Side-chain choices in a minibinder against molybdopterin synthase

This site posed a problem of mixed chemistry: a binder had to cover aromatic and aliphatic side chains while accommodating the charged groups beside them. The target was the molybdopterin synthase catalytic subunit from Agaricomycetes, and the binder was a helical protein of 70 residues. All structures and outcomes here were computed predictions about the interface, not measurements.

Target sequence: MATGPNTDGMSAFSVDGRLETDNGVSVLTHTSLDTTHIIASVGDAGAGATAVFIGTTRDSFKGKVVTRLDYQAYTKLALKTMDDILAATRRSIPVLHTAVYHRLGTVPVGEPSIVIAVSSPHRKEAFDACEMVLEDVKARAQIWKREFYEDEPDDAAEWKENH

Starting binder sequence: MTLEELKKAIEDYNQKELRDLMVALWIRASDIMKKGSPNGYEKILHLEEMWDVARAQLRIVEARDEAANQ

The predicted pose of the binder on its target:
Amino acid sequence: MATGPNTDGMSAFSVDGRLETDNGVSVLTHTSLDTTHIIASVGDAGAGATAVFIGTTRDSFKGKVVTRLDYQAYTKLALKTMDDILAATRRSIPVLHTAVYHRLGTVPVGEPSIVIAVSSPHRKEAFDACEMVLEDVKARAQIWKREFYEDEPDDAAEWKENH
Amino acid sequence: MTLEELKKAIEDYNQKELRDLMVALWIRASDIMKKGSPNGYEKILHLEEMWDVARAQLRIVEARDEAANQ
Repeated sequence: MATGPNTDGMSAFSVDGRLETDNGVSVLTHTSLDTTHIIASVGDAGAGATAVFIGTTRDSFKGKVVTRLDYQAYTKLALKTMDDILAATRRSIPVLHTAVYHRLGTVPVGEPSIVIAVSSPHRKEAFDACEMVLEDVKARAQIWKREFYEDEPDDAAEWKENH
Repeated sequence: MTLEELKKAIEDYNQKELRDLMVALWIRASDIMKKGSPNGYEKILHLEEMWDVARAQLRIVEARDEAANQ
């Protein structure tokens, strides 16, 4: 059968997706991240604080000039893993709302690849939960990245887990 | 291995063993995606099913362990 992902590699599984549960909102998307909308989405009348992390593509890594990052994911597993992370975070730290958005495809220098927003009554819990989500997503979510450098041909870039 | 065989094999796993299994299943699926292979799509879907079985068991064990700590 000539169907299946083995000729397209990871891209066949790297699709847009959204998983919204009582634990929070997890999104993988090829569109640019709307940070203002994401921050608004965790709003609550009872929230005295919202903590936000924005990860952006930097122009350098280990002495090399970075031109862009590419991201792909196994979206079905990644969304479930991200939701599990939100659930575990909520069990540890009482918060109101959480959202984690990760961009797929090409992310140019200066553009966000990830936005995490957490609202809570008080600032300590918002910051702690935001950091926990970020660290766990980087450690566990099924997302690959590929870095491109100014002085290297594009076909030299290799897919790596997003650690 | 069938999903029923897997369920039996992991019924006494702890949280670490279940997380390690899920990582191994993901790594195997990732390798197939990168290299390609005959029947690669079918293999990936089966690995996904196994991953879901391990995840379901992990949620049970997490709930059990949490209740025991309260």

Mutant 1. G36->Y replaced a binder loop glycine that grazed target N6. The variant was predicted to be a far worse binder than the start. It could not be placed reliably on the target, perhaps because the loop needed glycine's flexibility or small size.

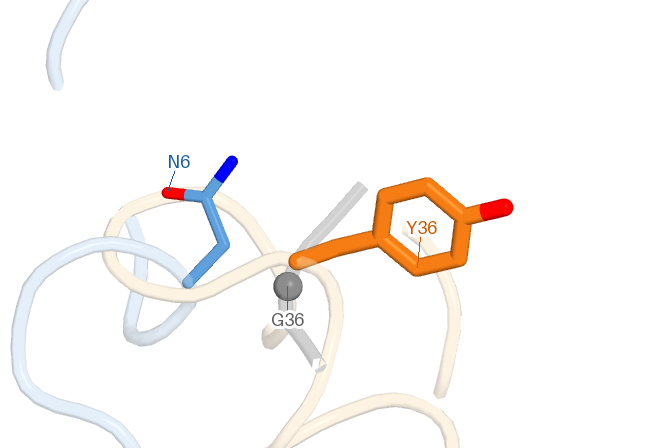
G36->Y overlaid on the earlier pose near target N6, with the old side chain gray, the new one orange and target residues blue. Here and below, any dashes link polar atoms that lie close in one sampled model; the text counts only contacts that most of the models share.

Mutant 2. E62->F replaced a helix 3 glutamate that formed a salt bridge with target R91. In silico, the mutation sharply lowered affinity. No dependable pose emerged, and one possible reason was that a bulky, nonpolar ring fitted poorly here.

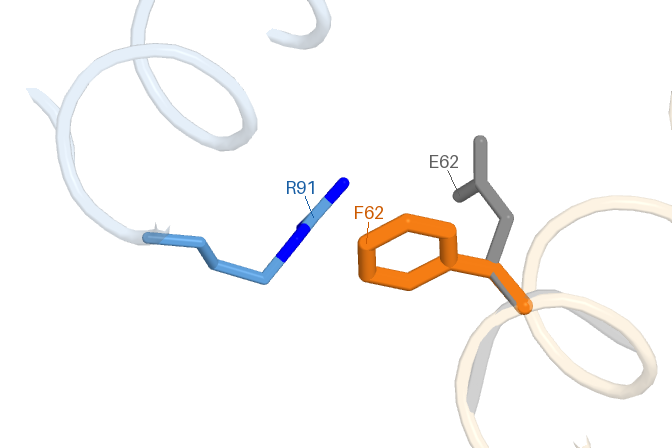
E62->F overlaid on the earlier pose, beside target R91.

Mutant 3. S30->M changed a helix 2 serine that hydrogen-bonded to target W144. The variant behaved as an improved binder in the model and became the running best. Methionine lay against target M10 and W144, while binder W26 gained contact with target L77. Nonpolar packing probably suited this patch better than a small hydroxyl did.

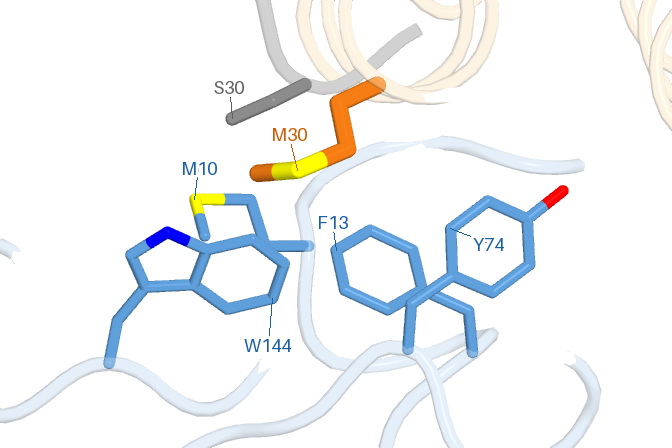
S30->M among target M10, F13, Y74 and W144.

Mutant 4. E62->D shortened the glutamate, which in the running best only brushed target R91. The binder was predicted to hold the target about as tightly, and the mutation was not kept. Aspartate preserved the charge and the marginal contact, which may explain the tie. Binder E66 gained contact with target R91, while binder W26 lost target Y74.

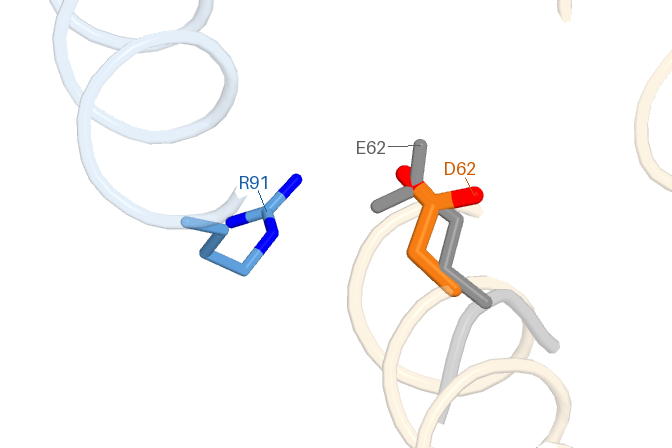
E62->D beside target R91.

Mutant 5. W51->H/R55->Y altered two helix 3 residues. The tryptophan had rested on target L77 and K80, while the arginine touched K80 and paired with target D84. Together, the mutations greatly lowered predicted affinity, and no reliable pose remained. Lost packing, a lost salt bridge or both could have been responsible.

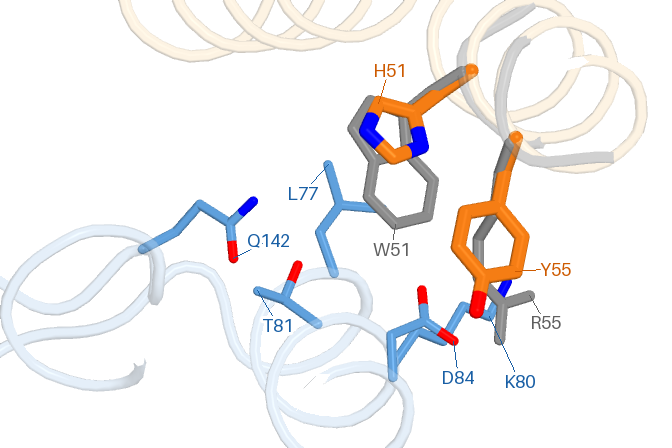
W51->H/R55->Y overlaid on the earlier pose, with target L77, K80, T81, D84 and Q142.

Mutant 6. M33->R replaced a helix 2 methionine nestled against target F13 and Y74. The variant was computed to be a much poorer binder than the running best. Its placement was uncertain, plausibly because burying a charge in this hydrophobic patch was costly.

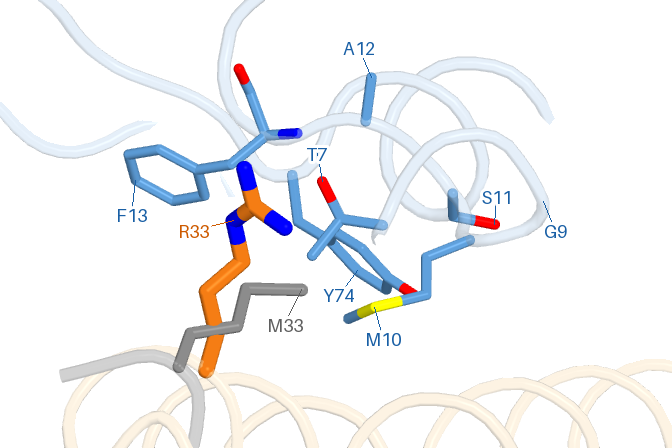
M33->R near target M10, F13 and Y74.

Mutant 7. W26->S/D52->E changed a helix 2 tryptophan touching target Y74, L77, Q142 and W144, and a helix 3 aspartate paired with target K80. In silico, the pair raised affinity, and both mutations were carried forward. Serine hydrogen-bonded to target Q142, and glutamate kept the salt bridge. Binder R19 and V23 now reached target R140, and binder I27 met target E161. Removing the large ring may have let helix 2 settle closer, although neither mutation was tested alone.

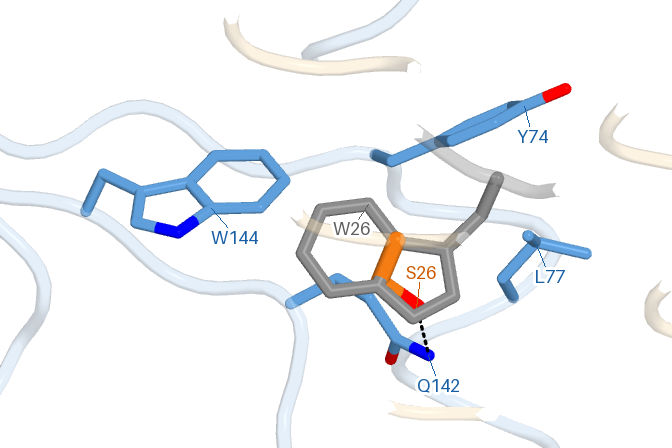
W26->S with target Y74, L77, Q142 and W144.

Mutant 8. K34->L replaced a helix 2 lysine lying against target W159. The modelled variant behaved much like the running best and was set aside. Leucine kept that contact and added target M10, suggesting that an aliphatic chain sufficed with or without a charge.

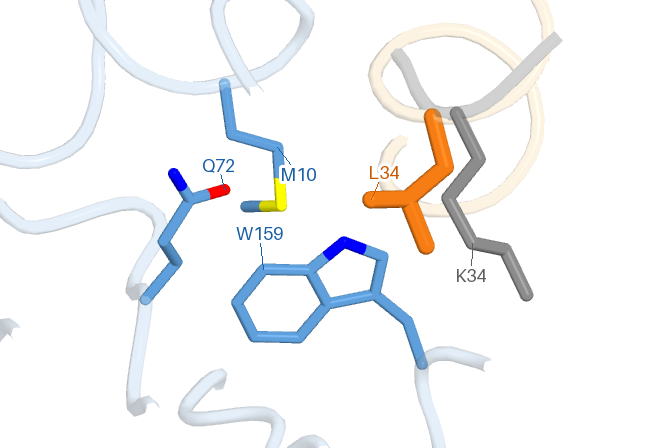
K34->L with target M10, Q72 and W159.

Mutant 9. M33->Y exchanged the methionine, now touching target M10, F13 and Y74, for an aromatic residue. The binder was expected to bind about as tightly, so methionine stayed. In a shifted pose, tyrosine retained target M10 and F13 but lost Y74, and binder Y41 moved from target F13 to G9. The patch apparently accommodated another large, uncharged side chain.

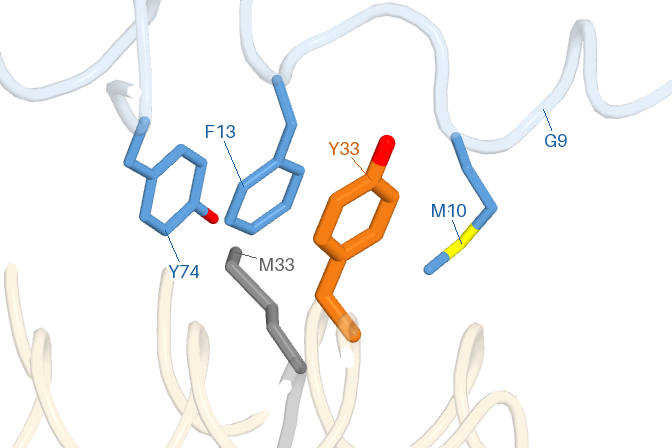
M33->Y with target G9, M10, F13 and Y74.

Mutant 10. E66->R reversed the charge of a helix 3 residue that scarcely reached target R91. This left predicted affinity essentially unchanged and was not retained. The two arginines touched, and their packing may have offset the repulsion at this edge of the interface.

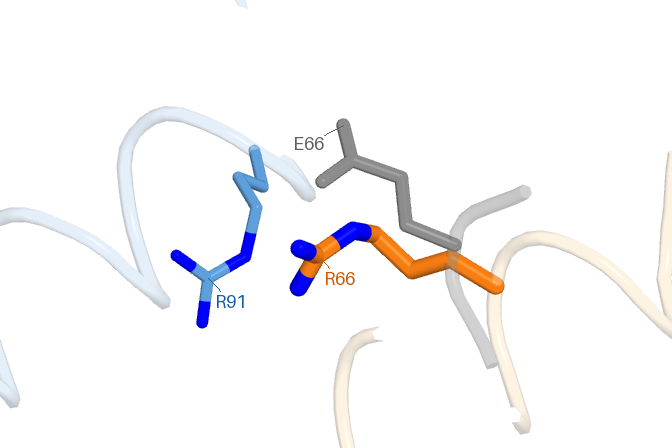
E66->R beside target R91.

Mutant 11. E62->K reversed the charge of a glutamate that was again salt-bridged to target R91. The variant was predicted to be a far worse binder than the running best. Lysine put a positive charge near that arginine, making repulsion a likely cause. Binder R19 and V23 also lost target R140, although binder E52 added packing against target K80.

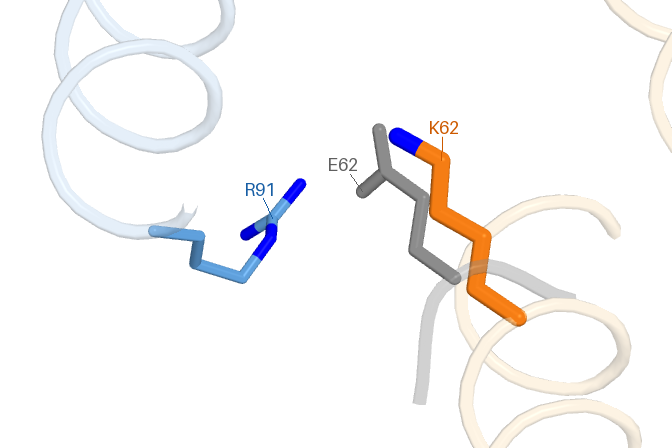
E62->K beside target R91.

Mutant 12. A29->S added a hydroxyl to a helix 2 alanine resting on target Y74. In silico, affinity hardly changed, and alanine stayed. Serine only skimmed the ring, so this small contact probably contributed little.

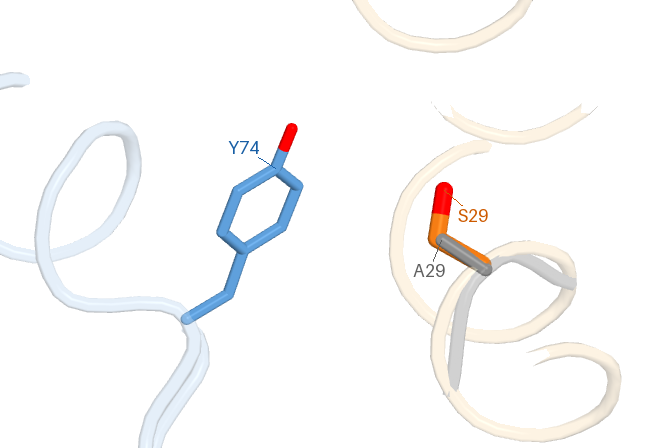
A29->S beside target Y74.

Mutant 13. E52->W replaced the glutamate paired with target K80. The variant behaved as a severely compromised binder in the model. Tryptophan leaned on target L77 and K80, while binder R19 and V23 lost target R140. The new packing apparently could not make up for the missing salt bridge and helix 2 contacts.

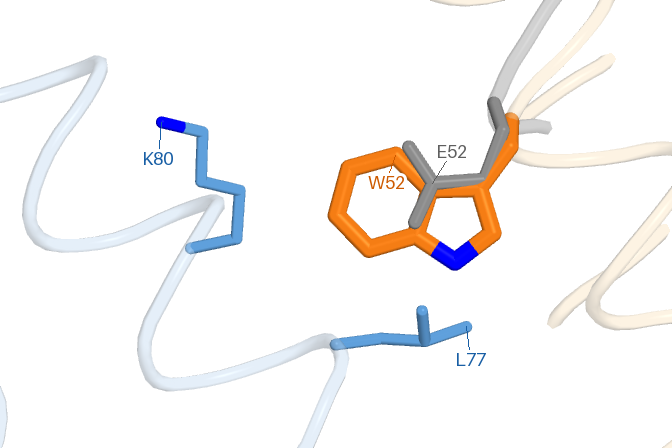
E52->W with target L77 and K80.

Mutant 14. D31->R reversed the charge of a helix 2 residue with no consistent target contact. With this mutation, the binder was predicted to bind more tightly, and it became the running best. Arginine found no stable partner on the target either, so the contacts did not explain the gain.

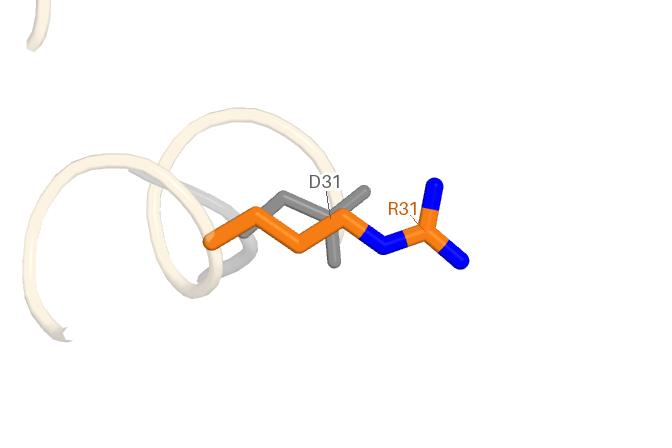
D31->R, with no target residue close enough to be drawn.

Mutant 15. W51->Y put a smaller aromatic residue in place of the tryptophan on target L77 and K80. The effect was a large drop in computed affinity. Tyrosine kept target L77 and hydrogen-bonded to target T81 and Q142, but no longer covered K80. The pose shifted, and binder E48 lost target L77. The broader tryptophan ring probably mattered more than the added hydrogen bonds.

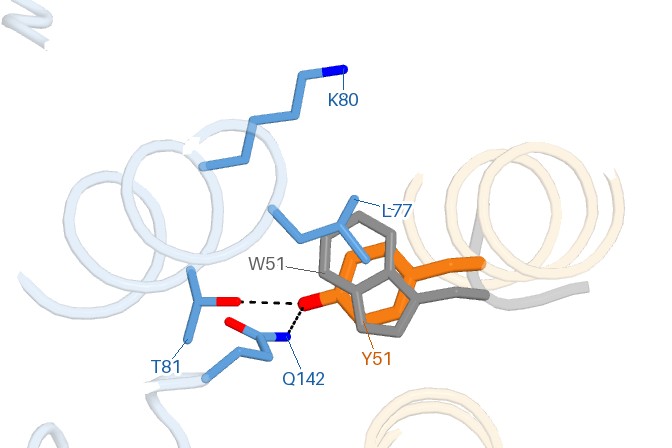
W51->Y with target L77, K80, T81 and Q142.

Mutant 16. E62->V removed the carboxylate paired with target R91. The variant was predicted to be about as good a binder as the running best and was not adopted. Valine and binder E66 both touched target R91. The salt bridge thus seemed dispensable when the replacement was compact and neutral.

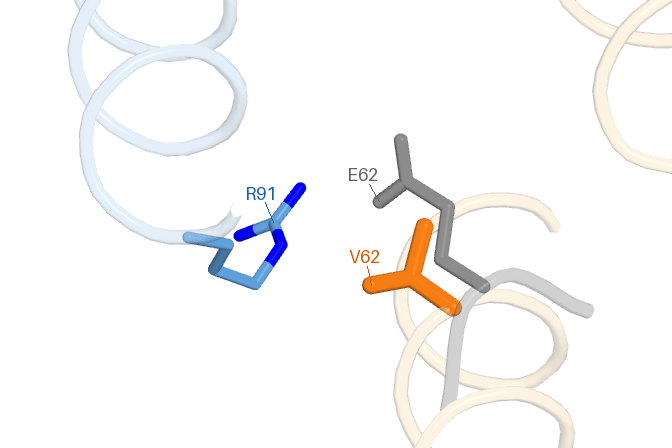
E62->V beside target R91.

Mutant 17. M33->A/W51->Y changed the methionine on target M10, F13 and Y74 and the tryptophan on target L77 and K80. In silico, affinity fell steeply. Alanine reached only target F13, while tyrosine touched target L77 and hydrogen-bonded to T81. In the shifted pose, binder M30 and E48 gained packing against target Y74, but binder Y41 lost target F13 and binder E48 lost target L77. Because W51->Y alone had caused a large drop, the alanine's share remained unclear.

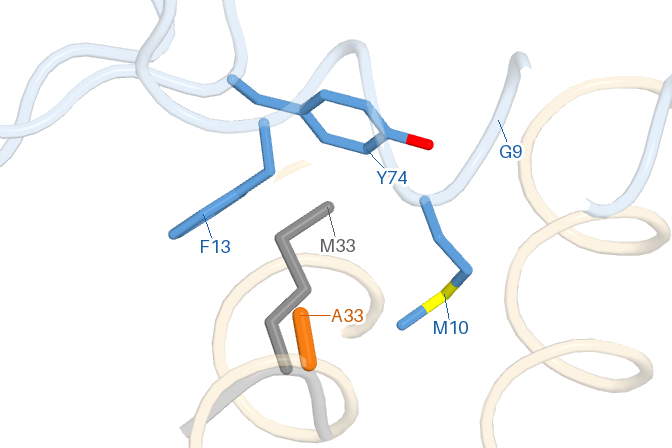
M33->A with target G9, M10, F13 and Y74.

The best design overall was mutant 14, which carried W26->S/S30->M/D31->R/D52->E and was predicted to bind far better than the start, in a confidently modelled complex.

Final binder sequence: MTLEELKKAIEDYNQKELRDLMVALSIRAMRIMKKGSPNGYEKILHLEEMWEVARAQLRIVEARDEAANQ

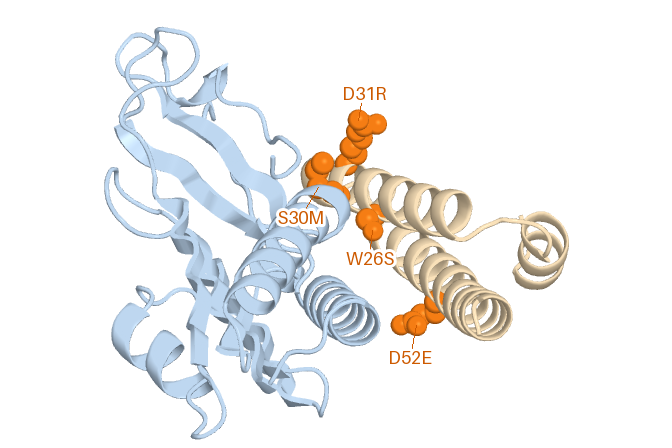
The final complex, with the target pale blue, the binder pale orange and side chains that differ from the start as orange spheres.

The predictions favored a hydrophobic center bordered by complementary polar groups. Binder M30 and M33, supported by Y41 and I44, covered the target patch formed by M10, F13, Y74 and W144. Position 30 preferred methionine to serine, position 33 accepted methionine or tyrosine, and position 51 favored tryptophan across target L77 and K80.

Around this center, binder E48 paired with target K76, binder E52 with target K80, and binder R55 and R59 with target D84, although of these only position 52 was varied alone. Serine at 26, facing target Q142, was favored together with glutamate at 52, and arginine at 31 helped for no evident structural reason. Position 62, beside target R91, accepted an acid or valine, while positions 29, 34 and 66 tolerated the substitutions tried. The predictions argued against tyrosine at loop position 36, arginine at 33, a smaller ring at 51, tryptophan at 52, and phenylalanine or lysine at 62.